Scientist: This site poses a mixed chemical problem. The target shows a helical surface where a greasy strip runs beside a cluster of acids, with basic residues further along. A binder must bury oily side chains and still put the right charge beside each charged patch. What are we starting from?

Colleague: A DUF4168 domain-containing protein from Algibacter, and a 63-residue minibinder. Both the complexes and the verdicts on binding here come from computation; nothing has been measured.

Scientist: Here are the two chains.
Target sequence: MKHLLLTICLLLVANIGAQNLTEKQKEREKNKVKIYTPDEYDNLQIAFREGVDAMKLSEDKLEQYDAIVLKYVSKMVRLNDKDQGNSPEEVKIKFSENIDQMNAEVKEMLSPKEYVMHLENIHKIVYSVNTRLEKLVKE
Starting binder: MRRFFSPRFQEKIFQKAARSGNPEIQELLSRAMGPLAAKLPEPEEDDVDDEEIIAFLEMYLGL

Structure prediction before any mutation:
């Protein structure tokens, strides 16, 4: 009995040390509300990447574009998290506002043809996200 | 693993993450790059937002 308890305690300590998880990251992941399966999330990312590749941006322009996209995606990925206090309506509004701001920024550095391609690419993503957010509300 | 961002941009963000003193970023970087990613000394002043790096790493990991 006492050897079993000691062994269990040692295994628990080893697991904690090997993971080295911060309490902040644990809480952040606990509060996530996923709207895609892992495969669906992979497919979404591939679709966006393929759409961006089709724009044929120069290497420097692509880096600038990706930086703008990351800035706004970072403001959107937590909107529906449990600890953010947003109603479904607030999530929808804030998501739309961030998309509009991102589009305005990329418009300044893309040619008109590139901007149309960006809008077509983003529309597909936005449609998918909004569809999944609506399903959460109706469940 | 599929990638939302271009390979050159991802490498730049990984390099910034490696220099971060933020423990949350170092944890995510270890999960993305391997189990024992070395922690780096205090990074230089950098205008890259920690939330941007975290979002990137979480997307990369599928979180």
């Amino acid at each position: 009995m006492k050897h079993l308890l000691l062994t269990i305690c040692l295994l628990l300590v080893a697991n904690i040390g090997a993971q080295n998880l911060t309490e902040k990251q644990k809480e952040r992941e606990k509060n996530k509300v996923k709207i895609y399966t892992p495969d669906e999330y992979d497919n979404l990312q591939i679709a966006f990447r393929e759409g961006v590749d089709a724009m044929k941006l120069s290497e420097d322009k692509l880096e600038q574009y990706d930086a703008i996209v990351l800035k706004y995606v970072s403001k959107m990925v937590r909107l529906n998290d449990k600890d953010q206090g947003n109603s479904p309506e607030e999530v929808k509004i804030k998501f739309s506002e961030n998309i509009d701001q991102m589009n305005a920024e990329v418009k300044e550095m893309l040619s008109p043809k590139e901007y149309v391609m960006h809008l077509e690419n983003i529309h597909k993503i936005v449609y998918s996200v909004n569809t999944r957010l609506e399903k959460l509300v109706k469940e | 693993m599929r990638r939302f961002f271009s390979p050159r941009f991802q490498e730049k963000i990984f390099q910034k993450a490696a220099r971060s003193g933020n423990p949350e970023i170092q944890e995510l970087l270890s999960r993305a790059m391997g189990p024992l990613a070395a922690k780096l000394p205090e990074p230089e002043e950098d205008d890259v937002d920690d939330e941007e790096i975290i979002a990137f790493l979480e997307m990369y990991l599928g979180l």

Colleague: In the starting model, the binder's F5 and F9 lie on the target's greasy strip around L70, and F5 also reaches V69. Binder R8 forms salt bridges, pairings of opposite charges, with target E59, D60 and E63. On binder helix 4, F56 covers target L70 and M59 covers V73, while E51 and E58 pair with target R28. This is the first reference.

Scientist: The first candidate is F4->L + L29->I. F4, in the N-terminal loop, packs against target Q45 and F48; L29, on helix 2, has no steady target contact. What happens?

Colleague: It is a better predicted binder and becomes the reference. L4 still packs on target Q45, and its backbone now hydrogen-bonds to R49, though the F48 contact drops out. Perhaps the smaller oily side chain settles more easily here, but the contacts don't settle it, and the two replacements arrive together.

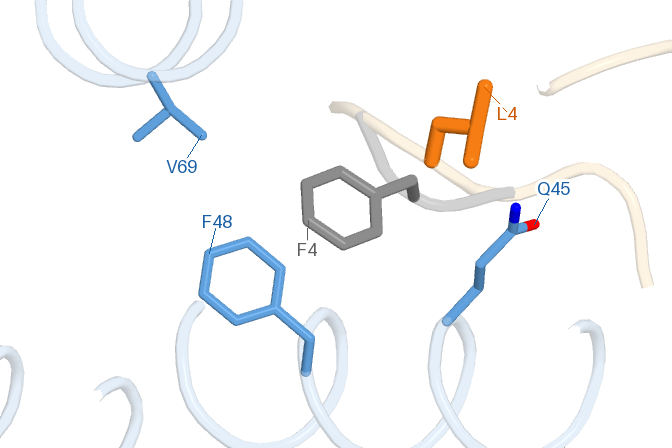
Close-up of F4->L, old side chain gray and new one orange, with target Q45, F48 and V69 in blue. In every panel, a dashed line is a polar contact in that particular model; only those that persist from model to model count as bonds in the text.

Scientist: Next, P23->K + L28->M, both on helix 2. P23 packs on target L21, and L28 on target Q25.

Colleague: A predicted loss, so the reference stays. K23 has no steady contact, while M28 keeps Q25. Elsewhere, K12 no longer packs on target E63 and E51 loses its salt bridge with R28. A likely factor is the swap of a compact, nonpolar proline for a charged chain beside a leucine, though M28 may contribute.

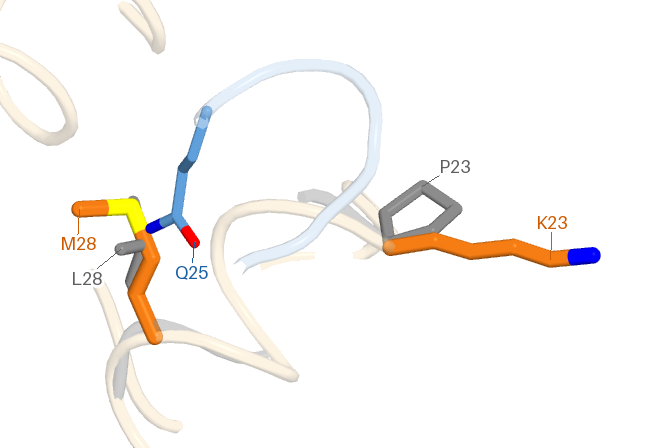
Close-up of P23->K and L28->M, the old binder laid onto the new pose, with target Q25 drawn.

Scientist: What about F5->Y + F9->Y + E51->L? F5 covers target D66, V69 and L70; F9 covers D66, A67 and L70; E51, on helix 4, pairs with target R28.

Colleague: This candidate is expected to reduce affinity, and it is set aside. Both tyrosines keep the contacts of the phenylalanines they replace, but L51 only grazes target S74, and the charge pairing with R28 is gone. That lost pairing is a plausible cause; added hydroxyls on a greasy surface are another. The set can't separate them.

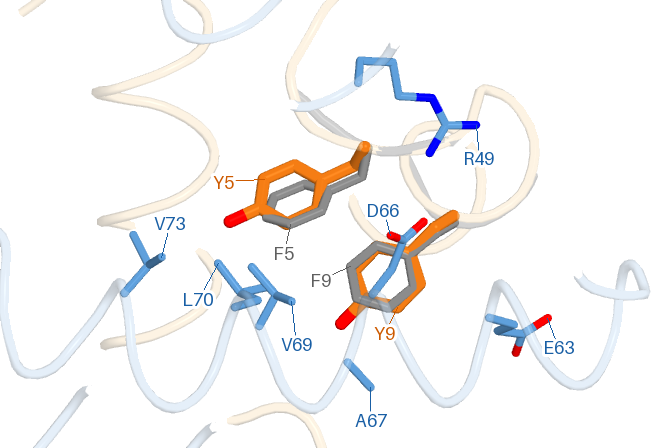
Close-up of F5->Y and F9->Y, with target R49, E63, D66, A67, V69, L70 and V73 drawn.

Scientist: Now M1->Q + S30->Q. M1 is at the start of the loop and S30 is on helix 2; neither has a steady target contact.

Colleague: A predicted gain, and this candidate becomes the reference. Neither glutamine touches the target steadily. The changes are elsewhere: binder E24 now packs on target K24 and R28, and I54 packs on R28. Any benefit is presumably indirect, and the contacts don't say which replacement brings it.

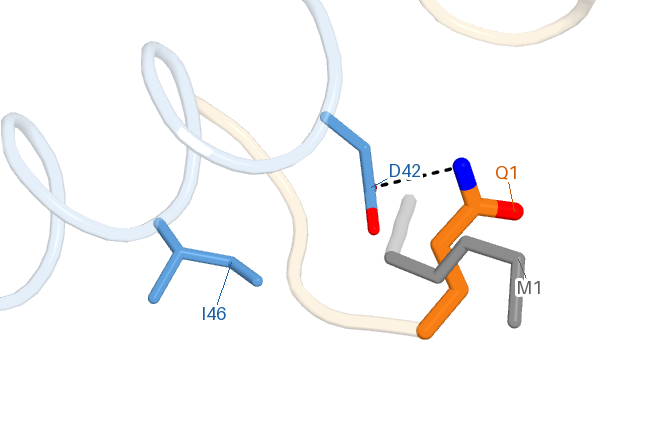
Close-up of M1->Q, with target D42 and I46 drawn.

Scientist: Then E27->A + I54->T. E27, on helix 2, packs on target T22 and Q25; I54, on helix 4, packs on target R28.

Colleague: There is essentially no predicted change, so the reference stays. Both new side chains only brush their old partners, and the binder shifts in the model. E24 picks up contacts with target T22 and Q25 but stops packing on R28. Those new contacts may offset what the trimmed side chains give up.

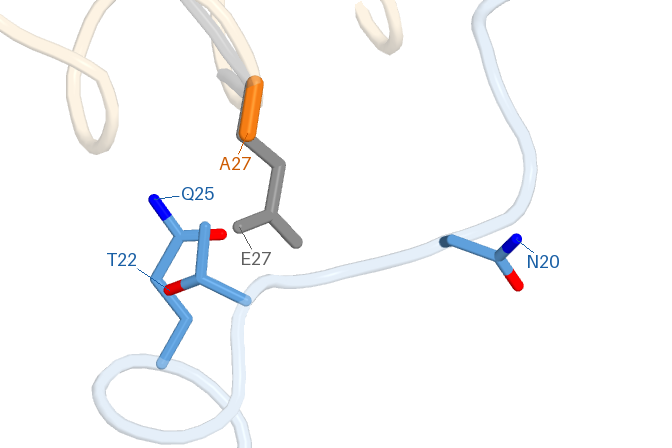
Close-up of E27->A, the old binder laid onto the new pose, with target N20, T22 and Q25 drawn.

Scientist: How does Q1->M + R3->F + E52->Q do? Q1 is free of the target. R3 reaches target R49 through its backbone, and E52, on helix 4, packs on target L70, K71 and S74.

Colleague: Predicted affinity is about level, and the reference stands. F3 keeps the backbone hydrogen bond to R49, and Q52 keeps all three of E52's contacts. Glutamine is nearly the size of glutamate, which probably explains why the packing survives without the charge.

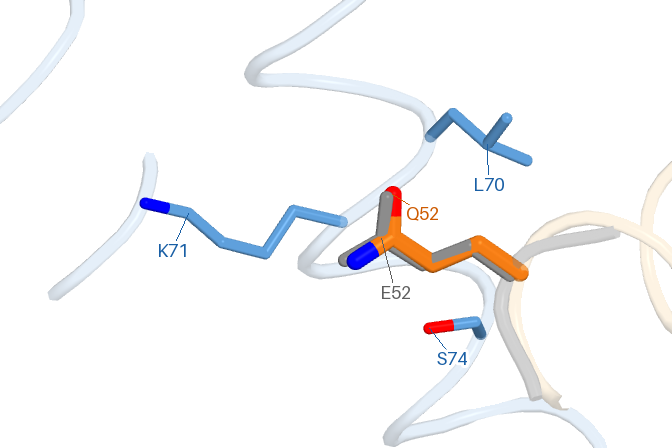
Close-up of E52->Q, with target L70, K71 and S74 drawn.

Scientist: Next is R3->Q + F9->Q. R3 still uses its backbone to hold target R49, and F9, on helix 1, packs on target D66, A67 and L70.

Colleague: A poorer predicted binder; the reference holds. Q3 keeps the backbone bond, but Q9 touches only D66, giving up A67 and L70. A polar chain is likely a weak substitute for an aromatic ring on that greasy ground, though I54 also loses its packing on target R28.

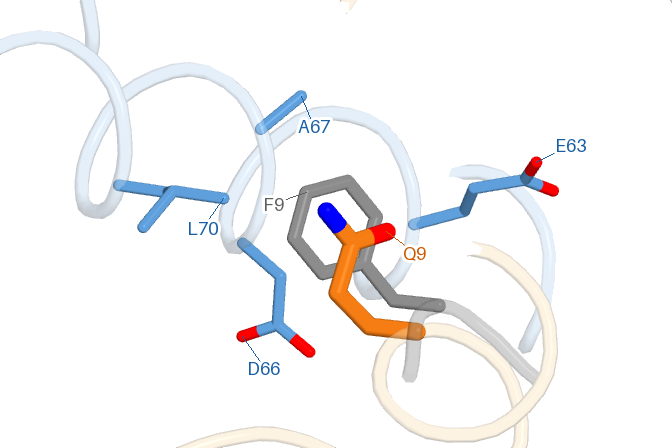
Close-up of F9->Q, with target E63, D66, A67 and L70 drawn.

Scientist: Another triple: P23->E + L28->A + F56->L. P23 packs on target L21, L28 on Q25, and F56, on helix 4, on L70.

Colleague: A large predicted loss, and it is not carried forward. E23 has no steady contact, A28 barely meets target T22 and Q25, and L56 still packs on L70. The binder also shifts, and E51 loses its salt bridge with target R28. Less nonpolar bulk across the three positions is a reasonable suspect, but no single replacement can be blamed.

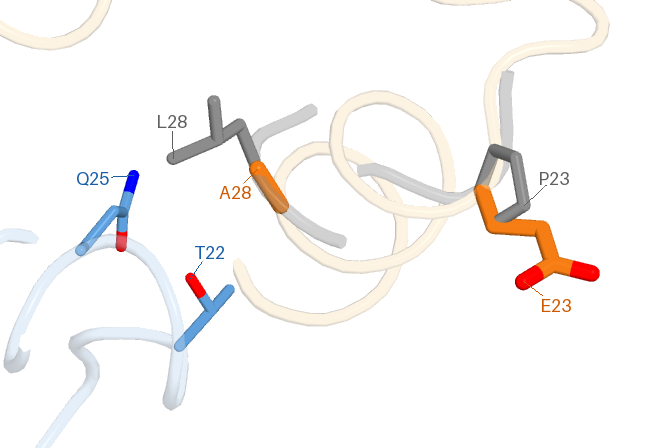
Close-up of P23->E and L28->A, the old binder laid onto the new pose, with target T22 and Q25 drawn.

Scientist: And R2->K + I54->F? R2, in the loop, only grazes target D42 and Q45, while I54 packs on target R28.

Colleague: Affinity is expected to fall sharply, so the reference stays. K2 now grazes I46 instead, and F54 still packs on R28. E58 trades its hydrogen bond to target Q25 for a salt bridge with R28. These contacts don't account for so large a drop; the bulk of the ring at 54 is one possibility.

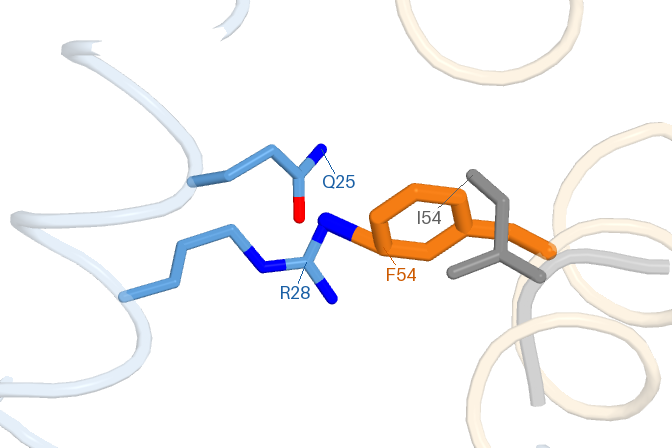
Close-up of I54->F, with target Q25 and R28 drawn.

Scientist: Consider R8->E + E52->A. R8, on helix 1, pairs with target E59, D60 and E63; E52 packs on L70, K71 and S74.

Colleague: A predicted loss, leaving the reference in place. E8 has no steady contact, and A52 keeps only L70. A negative side chain facing three acids should be repelled, which is the likeliest reason, but the shortened residue at 52 may add to it.

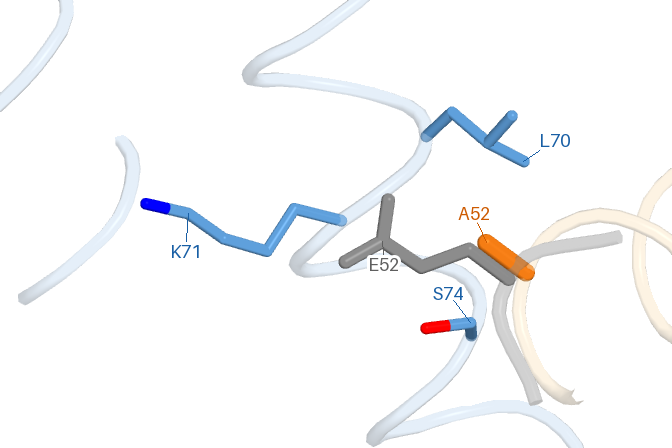
Close-up of E52->A, with target L70, K71 and S74 drawn.

Scientist: Now F9->A + P23->Q. F9 sits on target D66, A67 and L70, and P23 on L21.

Colleague: This one is a much poorer predicted binder and goes no further. A9 reaches only D66, and Q23 barely touches target T22. Losing the ring probably leaves the greasy patch poorly covered, with the change at 23 as a possible accomplice.

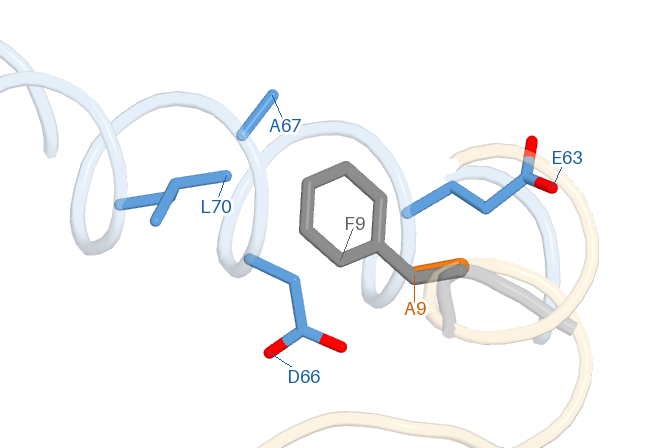
Close-up of F9->A, with target E63, D66, A67 and L70 drawn.

Scientist: Would an oily but non-aromatic residue do at that position? The candidate is R2->V + F9->I, where R2 grazes target D42 and Q45 and F9 has the same three partners.

Colleague: Again a large predicted loss, and the reference is unchanged. I9 holds D66 and A67 but not L70, and F56 lets go of L70 too. V2 just grazes Q45, while neighboring R3 now pairs with D42. Isoleucine is greasy but lacks the flat ring, so shape may matter as well as oiliness; R2->V clouds the point.

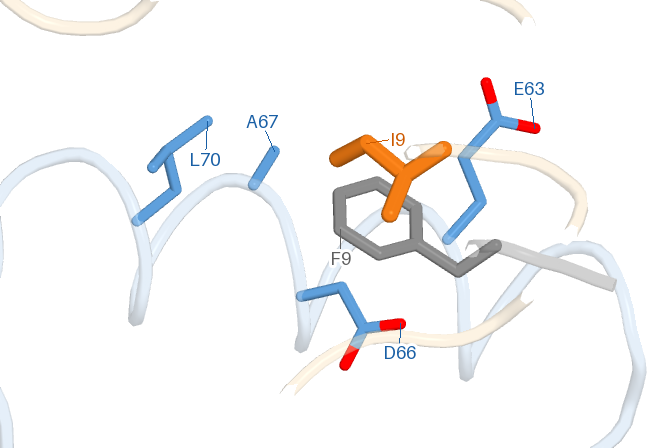
Close-up of F9->I, with target E63, D66, A67 and L70 drawn.

Scientist: F5->W + R8->K + E58->Y comes next. F5 packs on target D66, V69 and L70, R8 pairs with E59, D60 and E63, and E58, on helix 4, hydrogen-bonds to Q25.

Colleague: No real change is predicted, so the reference remains. W5 covers the same three residues and adds a backbone hydrogen bond to R49. K8 keeps salt bridges with D60 and E63, and Y58 packs on Q25 and R28. Keeping an aromatic at 5 and a positive charge at 8 plausibly preserves most of the interface.

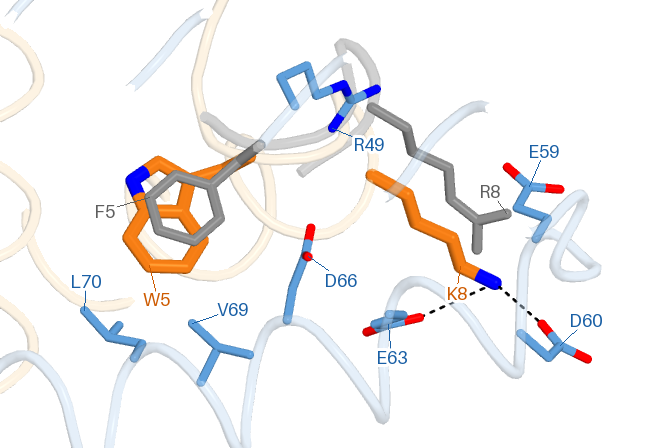
Close-up of F5->W and R8->K, with target R49, E59, D60, E63, D66, V69 and L70 drawn.

Scientist: What of R2->Y + L4->E + R8->N? R2 grazes target D42 and Q45, L4 packs on Q45 and F48, and R8 has its three acidic partners.

Colleague: It is expected to reduce affinity, and the reference stays. Y2 packs on Q45, and E4 keeps L4's partners while its backbone bonds to R49. N8 manages only a hydrogen bond to E59. The missing positive charge at 8 is the likeliest weakness, though all three replacements come together.

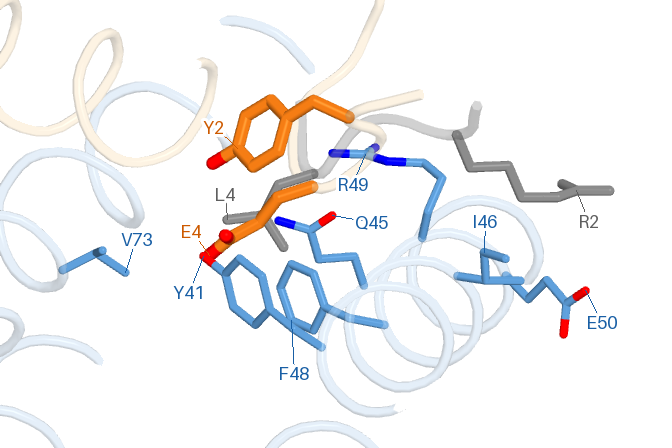
Close-up of R2->Y and L4->E, with target Y41, Q45, I46, F48, R49, E50 and V73 drawn.

Scientist: Then L4->F + I13->Q + P41->V. L4 packs on target Q45 and F48, I13, on helix 1, on L70, and loop residue P41 touches nothing steadily.

Colleague: A predicted loss; the reference is kept. F4 holds both partners and gains backbone hydrogen bonds to Q45 and R49, Q13 still packs on L70, and V41 stays free. The contacts look no poorer, so they don't explain the result. A polar chain at 13 beside a leucine is one candidate cause.

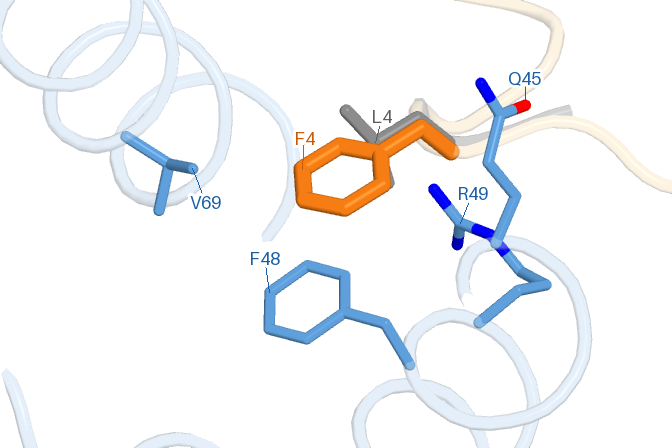
Close-up of L4->F, with target Q45, F48, R49 and V69 drawn.

Scientist: How about F5->Y + F9->E + I54->Y? F5 and F9 cover the greasy strip around target L70, and I54 packs on target R28.

Colleague: A very large predicted loss, so nothing carries over. The model finds no reliable placement for this binder, and new contacts can't be read. An acid at 9, where the phenylalanine sits against target D66, would likely be repelled and poorly suited to the greasy surface, but the other two changes may share the blame.

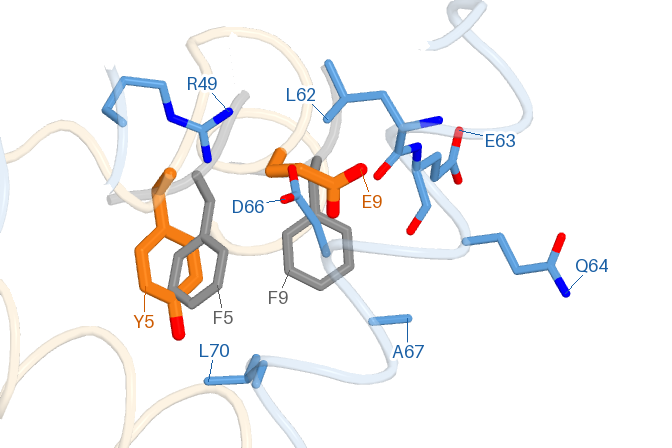
Close-up of F5->Y and F9->E, the variant laid onto the earlier design's pose, with target R49, L62, E63, Q64, D66, A67 and L70 drawn.

Scientist: Next, V48->T + D49->T + A55->V. V48 and D49 are in a loop away from the target; A55, on helix 4, packs on target S74.

Colleague: It is a better predicted binder and takes over as the reference. The two threonines remain free of the target. V55 keeps S74 and adds V77, and E58 gains a salt bridge with R28, although I13 loses L70. The extra nonpolar bulk at 55 is the clearest likely reason, without ruling out help from the loop.

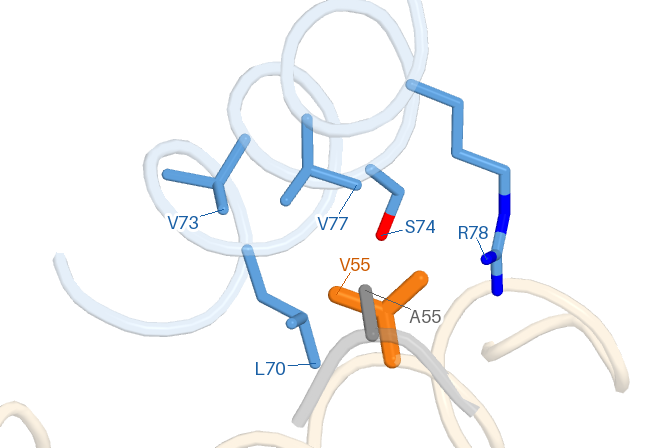
Close-up of A55->V, with target L70, V73, S74, V77 and R78 drawn.

Scientist: And L4->E + E27->I? L4 packs on target Q45 and F48, and E27 just skims T22 and Q25.

Colleague: Predicted binding is about the same, so the reference stays. E4 keeps both contacts, and I27 still only skims the target. E24 gives up its salt bridge with R28 but packs on K24. With position 27 at the edge of the contact, its chemistry probably counts for little.

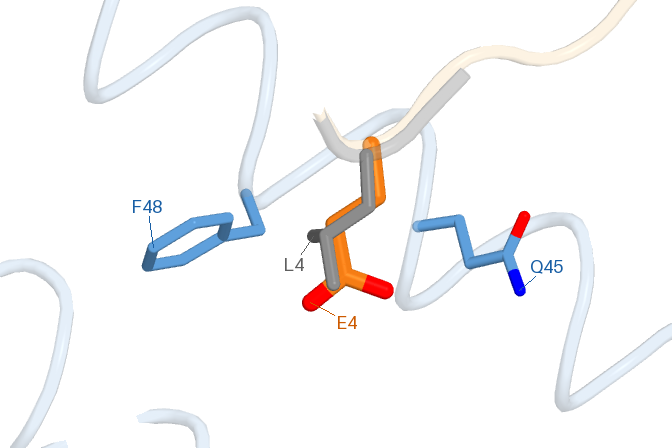
Close-up of L4->E, with target Q45 and F48 drawn.

Scientist: So which design finishes best?

Colleague: The reference carrying F4->L, L29->I, M1->Q, S30->Q, V48->T, D49->T and A55->V. It is a far better predicted binder than the starting design.
Final binder: QRRLFSPRFQEKIFQKAARSGNPEIQELIQRAMGPLAAKLPEPEEDDTTDEEIIVFLEMYLGL

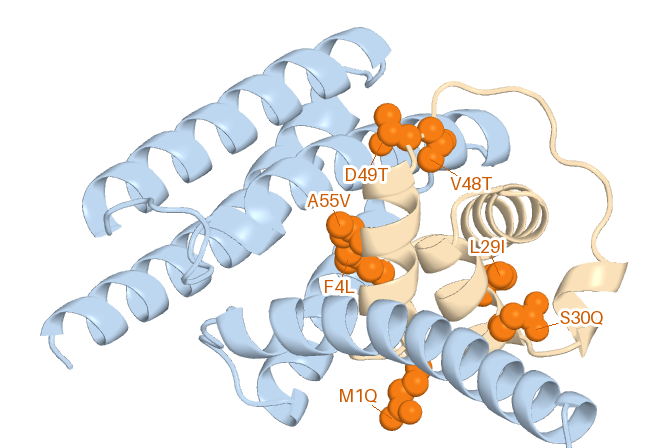
The whole final complex, target pale blue and binder pale orange, with side chains that differ from the start as orange spheres.

Scientist: What does this target want from a binder?

Colleague: The predictions favor aromatic cover on the greasy strip. Phenylalanine at 9 is the strongest case: tyrosine, glutamine, alanine, isoleucine and glutamate all come out poorer, though always alongside other changes. At 5, phenylalanine or tryptophan looks suitable; tyrosine appears only in losing sets.

Scientist: And the charges?

Colleague: They favor a positive side chain at 8, facing target E59, D60 and E63. Lysine appears in a set that holds level, while glutamate and asparagine appear in losing ones. Near target R28, acids at 24 and 58 make sensible partners, but E58->Y sits in a level set, so that acid may not be essential.

Scientist: Where does size matter?

Colleague: Valine at 55 is favored for reaching target S74 and V77. At 54, avoid large aromatics: both sets containing one fall sharply, while threonine sits in a level set. Keeping P23 and L28 looks prudent, since every set that changes them does worse. Leucine at 4 is a reasonable choice, but the evidence on alternatives is mixed. Positions 27 and 52 look more forgiving, with glutamine at 52 keeping the original packing.